Target, a bacterial BspA family leucine-rich repeat surface protein (possibly one domain of it): MNLGDIDTSLITDMSYLFNSTDRKDFSGIEAWDVSNVTNMSGMFEKAKAFSQPLEKWDVSKVTSMSRMFAEAESFNQPLNNWDVSNVTNMCGMFRNATSFNQPLDSWDISNVDCMDDMFEGAKAYTYGELEN

Starting nanobody, numbered sequentially along the chain: QVQLVESGGGLVQAGGSLRLSCAASGYTIFIDTMGWYRQAPGKERELVAGIRISDGSTYYADSVKGRFTISRDNAKNTVYLQMNSLKPEDTAVYYCAAATVAQTTYNYWGQGTQVTVSS

Backbone model:
């Protein structure tokens, strides 16, 4: 099934959806309507082959991104234009995301209250810790 | 994320029929494939029949071809296994299983329903 054939517009919780997936082809996920999603915790945790463009996603209602890309070892796509202003939890978001190296300097992190281990083991990351 | 509940098992005489049902709930929009496994005492669990949502293609084990039919009611998120011409060797616990688009193998399982075929 091409992921683009799925109507996601009514989904509010995508936590752990692709946790530990062995799927290699994520074509069509770029077009998902995620505008009603509030929880993306662990959504791509251990998704070792995942690296699709997500920059068009409207994440403005998301409140948790904890471990969202933890151990997503291939992920390296731009996220800087995401509206993360409602996110409160980014703990472990890129933990062991060994390929991730994208700027996040436009993110409004004023509501984030957990960033523990956000970049722990993210060996390619060069932009430094986020400060709030 | 996905729960599966089977029904329809029971005791039937050889040559008889049973219809198993499996109702899916939760994030059913992400289900890519549903199927039925069975496990007889002392044997490994085997895939009996499967149906892919994306193209409707079906799979049947050689031992059940022509006797079992898998079908789906999309409106009810329910998969059926029509079992005709039952034999004593069809006796097993039958498990509904599902794979979502997130996995390449079945990773959600029902509790199982007993089918016993007497001679």
């Amino acid at each position: 099934m091409n992921l683009g054939d799925i109507d996601t517009s009514l989904i509010t919780d995508m936590s752990y959806l692709f946790n530990s997936t062995d799927r290699k082809d994520f074509s069509g996920i770029e077009a998902w309507d995620v505008s009603n999603v509030t929880n993306m915790s662990g959504m791509f945790e251990k998704a070792k082959a995942f690296s699709q463009p997500l920059e068009k996603w409207d994440v403005s209602k998301v409140t948790s991104m904890s471990r969202m890309f933890a151990e997503a070892e291939s992920f390296n796509q731009p996220l800087n234009n995401w509206d993360v202003s409602n996110v409160t939890n980014m703990c472990g978001m890129f933990r062991n995301a060994t390929s991730f190296n994208q700027p996040l300097d436009s993110w409004d992190i004023s509501n984030v209250d957990c960033m523990d281990d956000m970049f722990e083991g993210a060996k390619a990351y060069t932009y430094g810790e986020l400060e709030n | 994320q996905v729960q599966l509940v089977e029904s329809g098992g029971g005791l039937v005489q050889a040559g008889g029929s049973l219809r198993l049902s499996c109702a899916a709930s939760g994030y059913t929009i992400f289900i890519d494939t549903m199927g039925w496994y069975r496990q007889a005492p002392g044997k490994e669990r085997e895939l009996v029949a499967g149906i892919r949502i994306s193209d409707g293609s079906t799979y049947y084990a050689d031992s059940v071809k022509g006797r079992f039919t898998i079908s789906r009611d999309n409106a009810k998120n329910t998969v059926y296994l029509q079992m005709n011409s039952l034999k004593p060797e069809d006796t097993a616990v039958y498990y509904c299983a599902a794979a979502t688009v997130a996995q390449t193998t079945y990773n959600y399982w029902g509790q199982g329903t007993q089918v016993t075929v007497s001679s």

The site was mostly loop, with the target's Leu3 in a helix. It offered a hydrophobic patch (Met1, Leu3, Ile6, Ile11, Leu17, Phe18, Trp32) and polar partners at Asp13 and from Asn19 to Arg23. The nanobody met it with Tyr27, Ile29 and Phe30 of CDR1 and residues 101 to 104 of CDR3. All structures and binding outcomes here were computed, and none was measured. Each candidate was built on the best design so far, the incumbent, and compared with it.

The first candidate, Phe30Glu/Gln103His, ranked far worse and could not be placed confidently on the target. Phe30 had rested against the target's Ile6, Ile11, Leu17 and Trp32, while Gln103 had hydrogen-bonded to the Asn19 backbone. A charge in that greasy patch was the likelier problem, though the swaps were not separated.

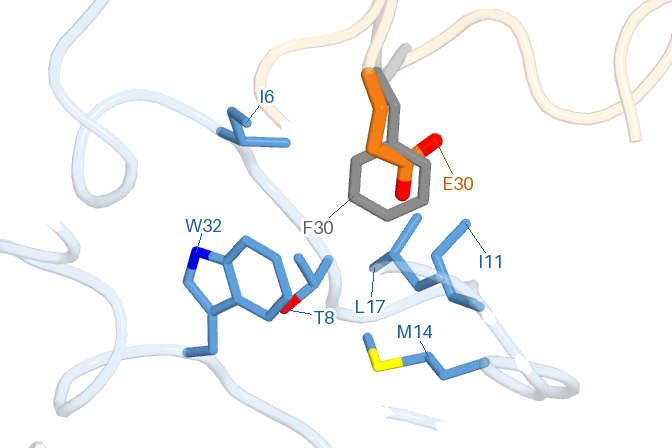
Phe30Glu laid onto the earlier pose near Ile6, Ile11, Leu17 and Trp32, with the old side chain gray, the new one orange and target residues blue. Here and below, any dashes link polar atoms that lie close in one sampled model; the text goes by what most predictions agree on, which may be fewer bonds.

Gln103Lys ranked about the same. Lysine preserved the bond to the target's Asn19 backbone, suggesting that another long hydrogen-bond donor could serve, although the binder's Thr104 lost its backbone bond to Asp22.

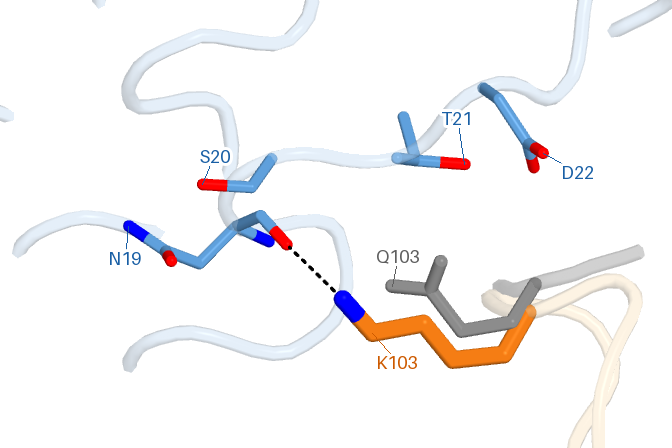
Gln103Lys beside the target's Asn19, Ser20, Thr21 and Asp22.

Tyr27Thr left predicted binding essentially unchanged. Tyrosine had leaned on the target's Asp13 and bonded to its backbone, whereas threonine made no lasting contact. Thr104's backbone bond to Asp22 also went. The tyrosine apparently contributed little.

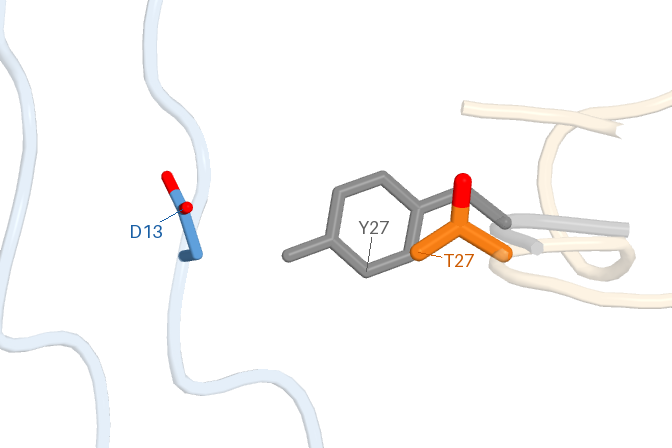
Tyr27Thr near the target's Asp13.

With Val101Ile, the ranking held level. Valine had touched the target's Met1, Leu3 and Ile6. Isoleucine traded Met1 for Phe18 and Trp32 and retained the backbone bond to Arg23, so the extra carbon seemed to fit without adding much.

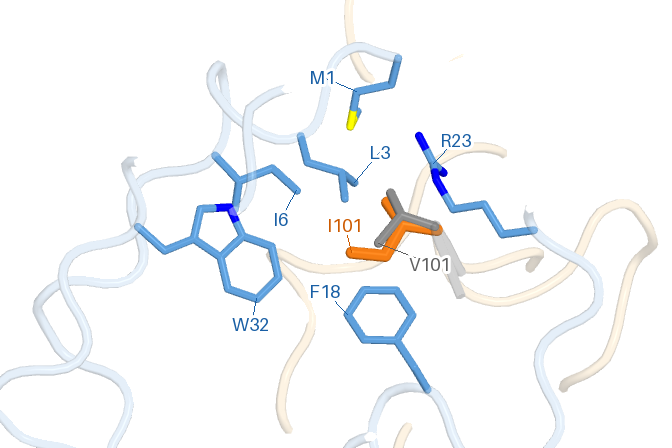
Val101Ile among the target's Met1, Leu3, Ile6, Phe18, Arg23 and Trp32.

Phe30Met/Ser54Asn was predicted to diminish binding. Methionine still reached the target's Ile6 and Trp32 but missed Ile11 and Leu17. In CDR2, Ser54 had only grazed Met1, and asparagine found no steady partner. Elsewhere, the binder's Ala102 gained contact with Leu17 and Thr104 lost its backbone bond to Asp22. Thinner packing at position 30 was a plausible cause, but was not isolated.

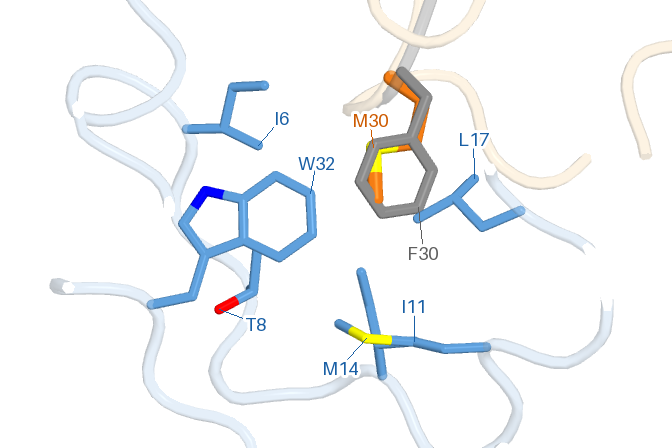
Phe30Met with the target's Ile6, Ile11, Leu17 and Trp32.

Val101Tyr ranked far worse, with no reliable pose. A large ring tipped with a hydroxyl probably could not fit where valine had nestled against the target's Met1, Leu3 and Ile6.

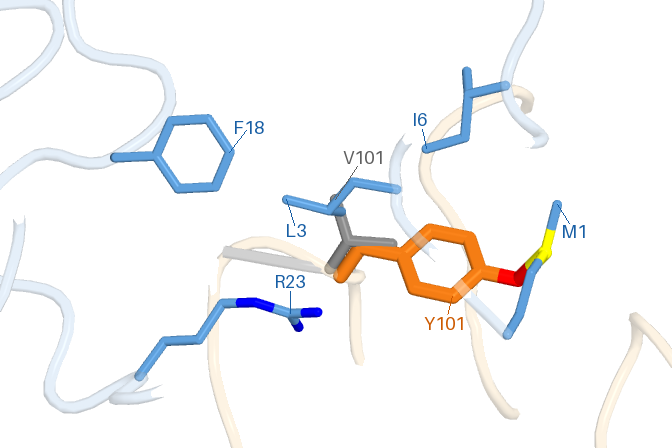
Val101Tyr near the target's Met1, Leu3, Ile6, Phe18 and Arg23.

Phe30Asn was predicted to diminish binding sharply, and the binding geometry became uncertain. This swap came alone, which implied that a small polar amide could not replace the ring against the target's Ile6, Ile11, Leu17 and Trp32.

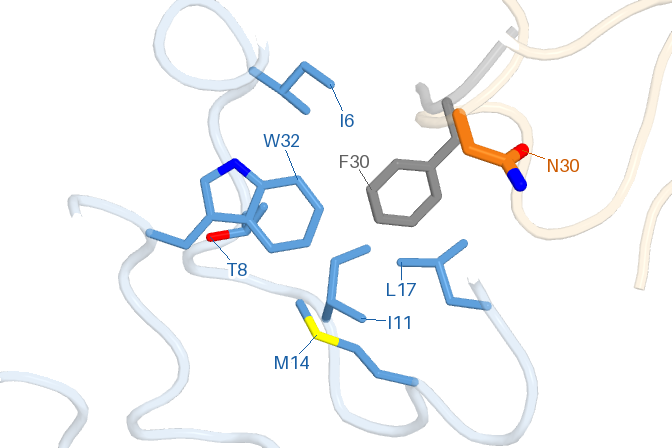
Phe30Asn laid onto the earlier pose by the target's Ile6, Ile11, Leu17 and Trp32.

Next came Val101Phe, which ranked worse and gave no trustworthy pose. Phenylalanine lacks tyrosine's hydroxyl, so the ring itself seemed ill suited to valine's spot by the target's Met1, Leu3 and Ile6.

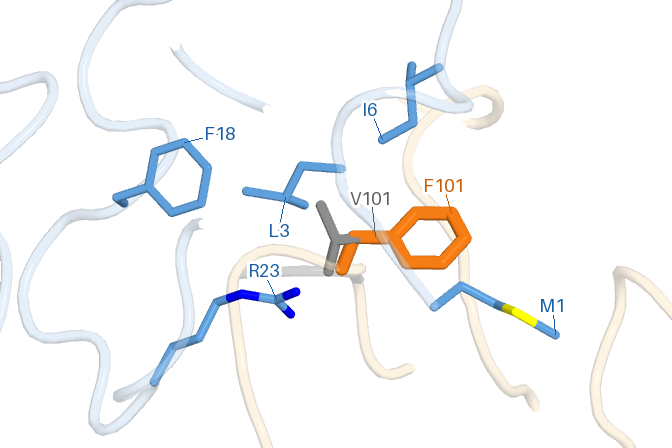
Val101Phe near the target's Met1, Leu3, Ile6, Phe18 and Arg23.

Ile29Val was predicted to boost binding and became the incumbent. Both side chains lay against the target's Ile6, so their contacts did not explain the gain. In this model, the binder's Phe30 also reached Thr8, and Tyr27 added contact with Ile11 and a hydrogen bond to Thr12, perhaps because CDR1 had settled differently.

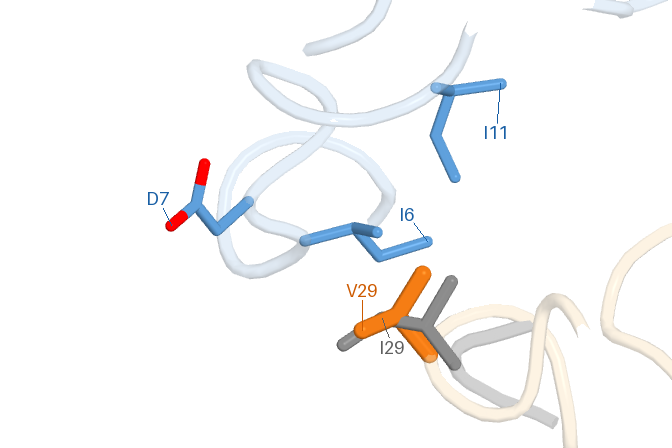
Ile29Val beside the target's Ile6, Asp7 and Ile11.

Phe30Gly/Val101Gly ranked far worse, and no pose could be assigned with confidence. It removed both side chains that had covered most of the target's hydrophobic patch. Glycine also loosens loops, so lost packing and added flexibility at either position could have contributed.

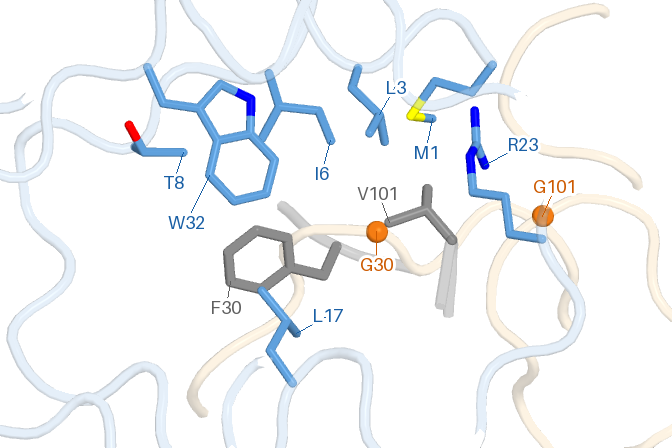
Phe30Gly/Val101Gly laid onto the earlier pose, with the target's Met1, Leu3, Ile6, Leu17 and Trp32.

Thr104Ser made no real difference to the ranking. Serine still hydrogen-bonded to the target's Asp22 but gave up threonine's packing against it, suggesting that the methyl group was dispensable.

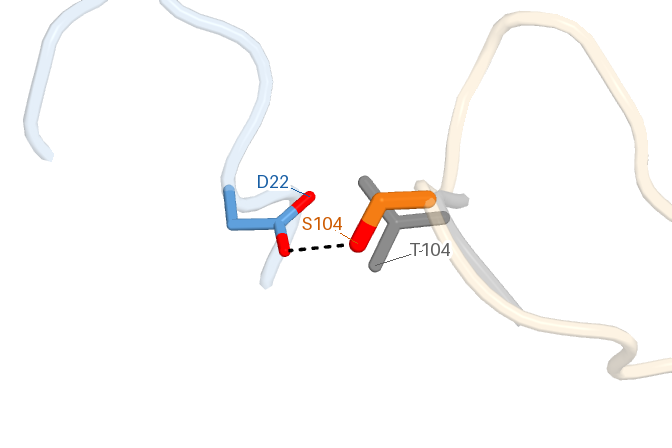
Thr104Ser next to the target's Asp22.

Val101Ile, now alongside Val29, ranked about even with the incumbent. Isoleucine again exchanged the target's Met1 for Phe18 and Trp32 while holding the Arg23 backbone bond, and the binder's Thr104 stopped packing against Asp22. Valine stayed.

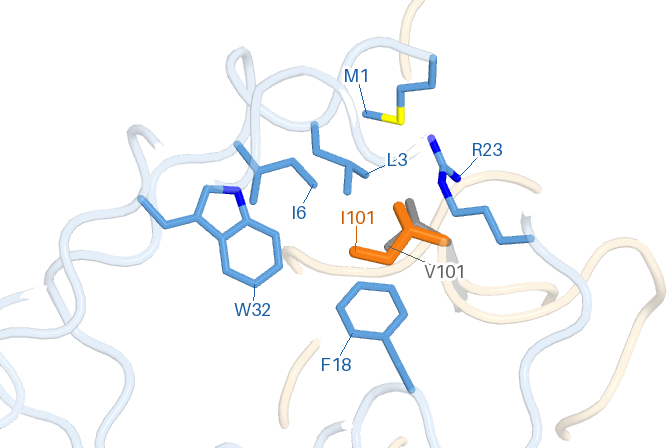
Val101Ile with the target's Met1, Leu3, Ile6, Phe18, Arg23 and Trp32.

Tyr27Arg/Thr104Ser ranked better, and both swaps were carried forward. Arginine gave up tyrosine's packing on the target's Ile11 and Asp13 and its bond to Thr12, and instead bonded to the backbones of Asp13 and Ser15. Ser104 held Asp22 through both side chain and backbone, and the binder's Val29 picked up Ile11. Since Thr104Ser alone had been neutral, arginine was the likelier source of the gain. Its long reach and hydrogen-bond donors suit exposed backbone carbonyls.

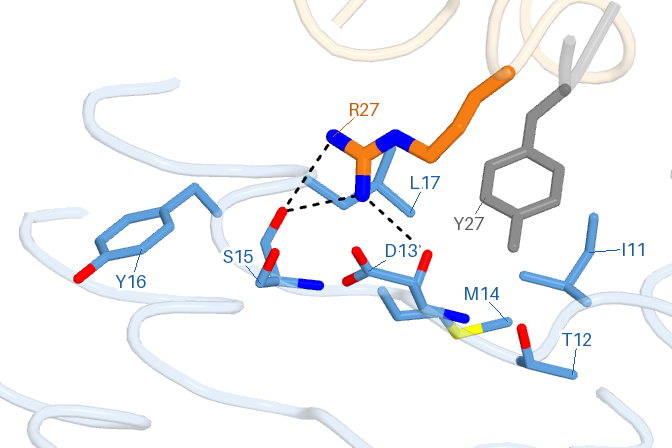
Tyr27Arg along the target's Ile11 to Leu17 stretch, including Asp13 and Ser15.

For Phe30Ile, the prediction was greatly diminished binding, without a dependable pose. Hydrophobicity alone was apparently insufficient: a shorter, branched side chain probably could not span the target's Ile6, Thr8, Ile11, Leu17 and Trp32 as the flat ring had.

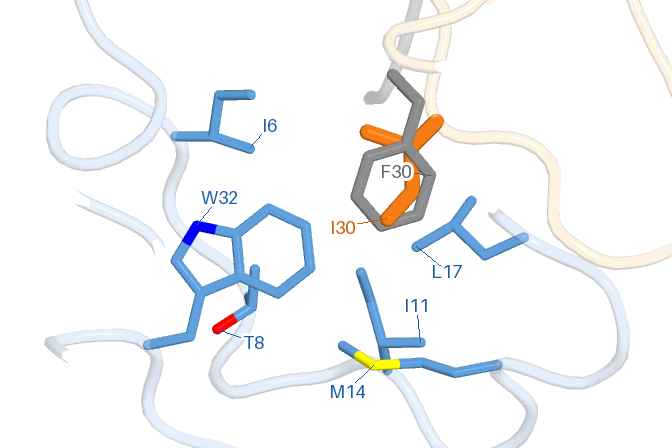
Phe30Ile near the target's Ile6, Thr8, Ile11, Leu17 and Trp32.

Val101Leu ranked far worse. Leucine maintained contact with the target's Met1, Leu3 and Ile6 and the Arg23 backbone bond, but lost Phe18, which valine touched in this incumbent. Elsewhere in the binder, Phe30 lost Thr8, Ser104 lost its backbone bond to Asp22, and Gln1 gained a bond to the Tyr16 backbone. These modest shifts hardly explained so large a drop. Since isoleucine had been tolerated and aromatics had not, the position may have needed a compact side chain branched at the beta carbon.

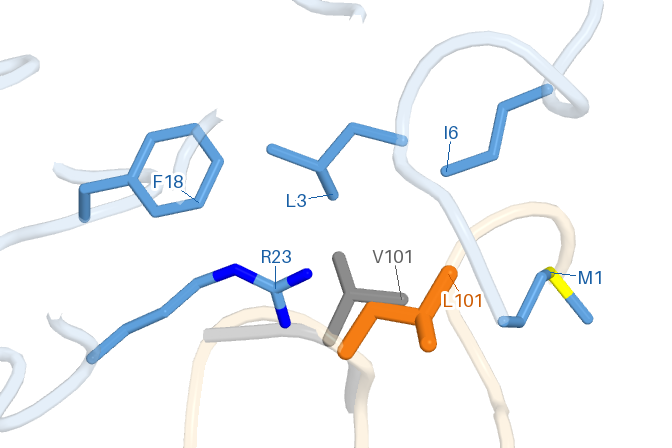
Val101Leu among the target's Met1, Leu3, Ile6, Phe18 and Arg23.

Ala99Lys, in CDR3, was predicted to boost binding and joined the incumbent. Neither residue made steady contact with the target, so the contacts offered no explanation. An effect on loop shape or long-range attraction to this acidic target was possible, but speculative.

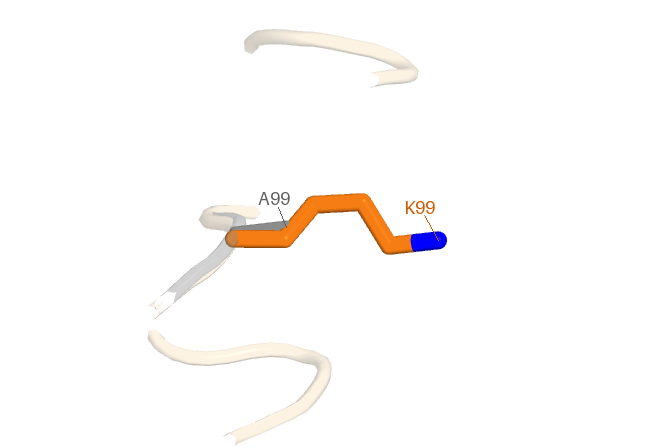
Ala99Lys, with no target residue close enough to be drawn.

Ser54Gly left the ranking about where it was and was not kept. Serine's faint brush with the target's Met1 disappeared, suggesting that this CDR2 side chain mattered little.

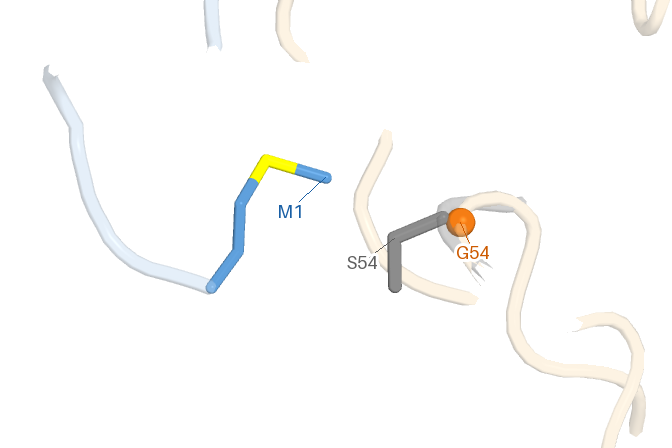
Ser54Gly near the target's Met1.

The best design overall carried Tyr27Arg/Ile29Val/Ala99Lys/Thr104Ser. It ranked far better than the start, with a moderately confident predicted interface.

Final nanobody: QVQLVESGGGLVQAGGSLRLSCAASGRTVFIDTMGWYRQAPGKERELVAGIRISDGSTYYADSVKGRFTISRDNAKNTVYLQMNSLKPEDTAVYYCAAKTVAQSTYNYWGQGTQVTVSS

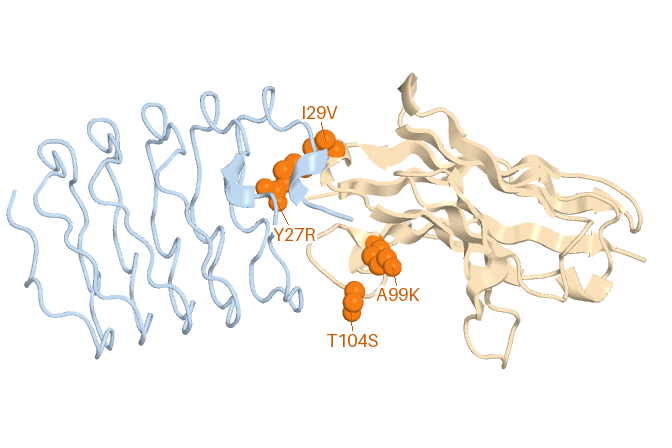
The whole final complex, with the target pale blue, the binder pale orange and side chains that differ from the start as orange spheres.

Taken together, the predictions favored a closely fitted hydrophobic core bordered by hydrogen bonds. The core wanted phenylalanine at binder position 30, covering the target's Ile6, Thr8, Ile11, Leu17 and Trp32. It also wanted valine or isoleucine at 101, against Leu3, Ile6 and Phe18, and did better with valine than isoleucine at 29. Ala102, never varied, rested on Phe18, and the backbone of binder residues 101 and 102 bonded to Arg23 and Thr21.

Around that core, the models favored arginine at 27 for the target's Asp13 and Ser15 backbones, and serine or threonine at 104 for Asp22. Glutamine or lysine served at 103, with glutamine reaching the Ser20 backbone in the final model. Lysine at 99 helped for reasons the contacts did not reveal. The predictions argued against polar or non-aromatic replacements for Phe30, against leucine or aromatic rings at 101, and against stripping both positions to glycine.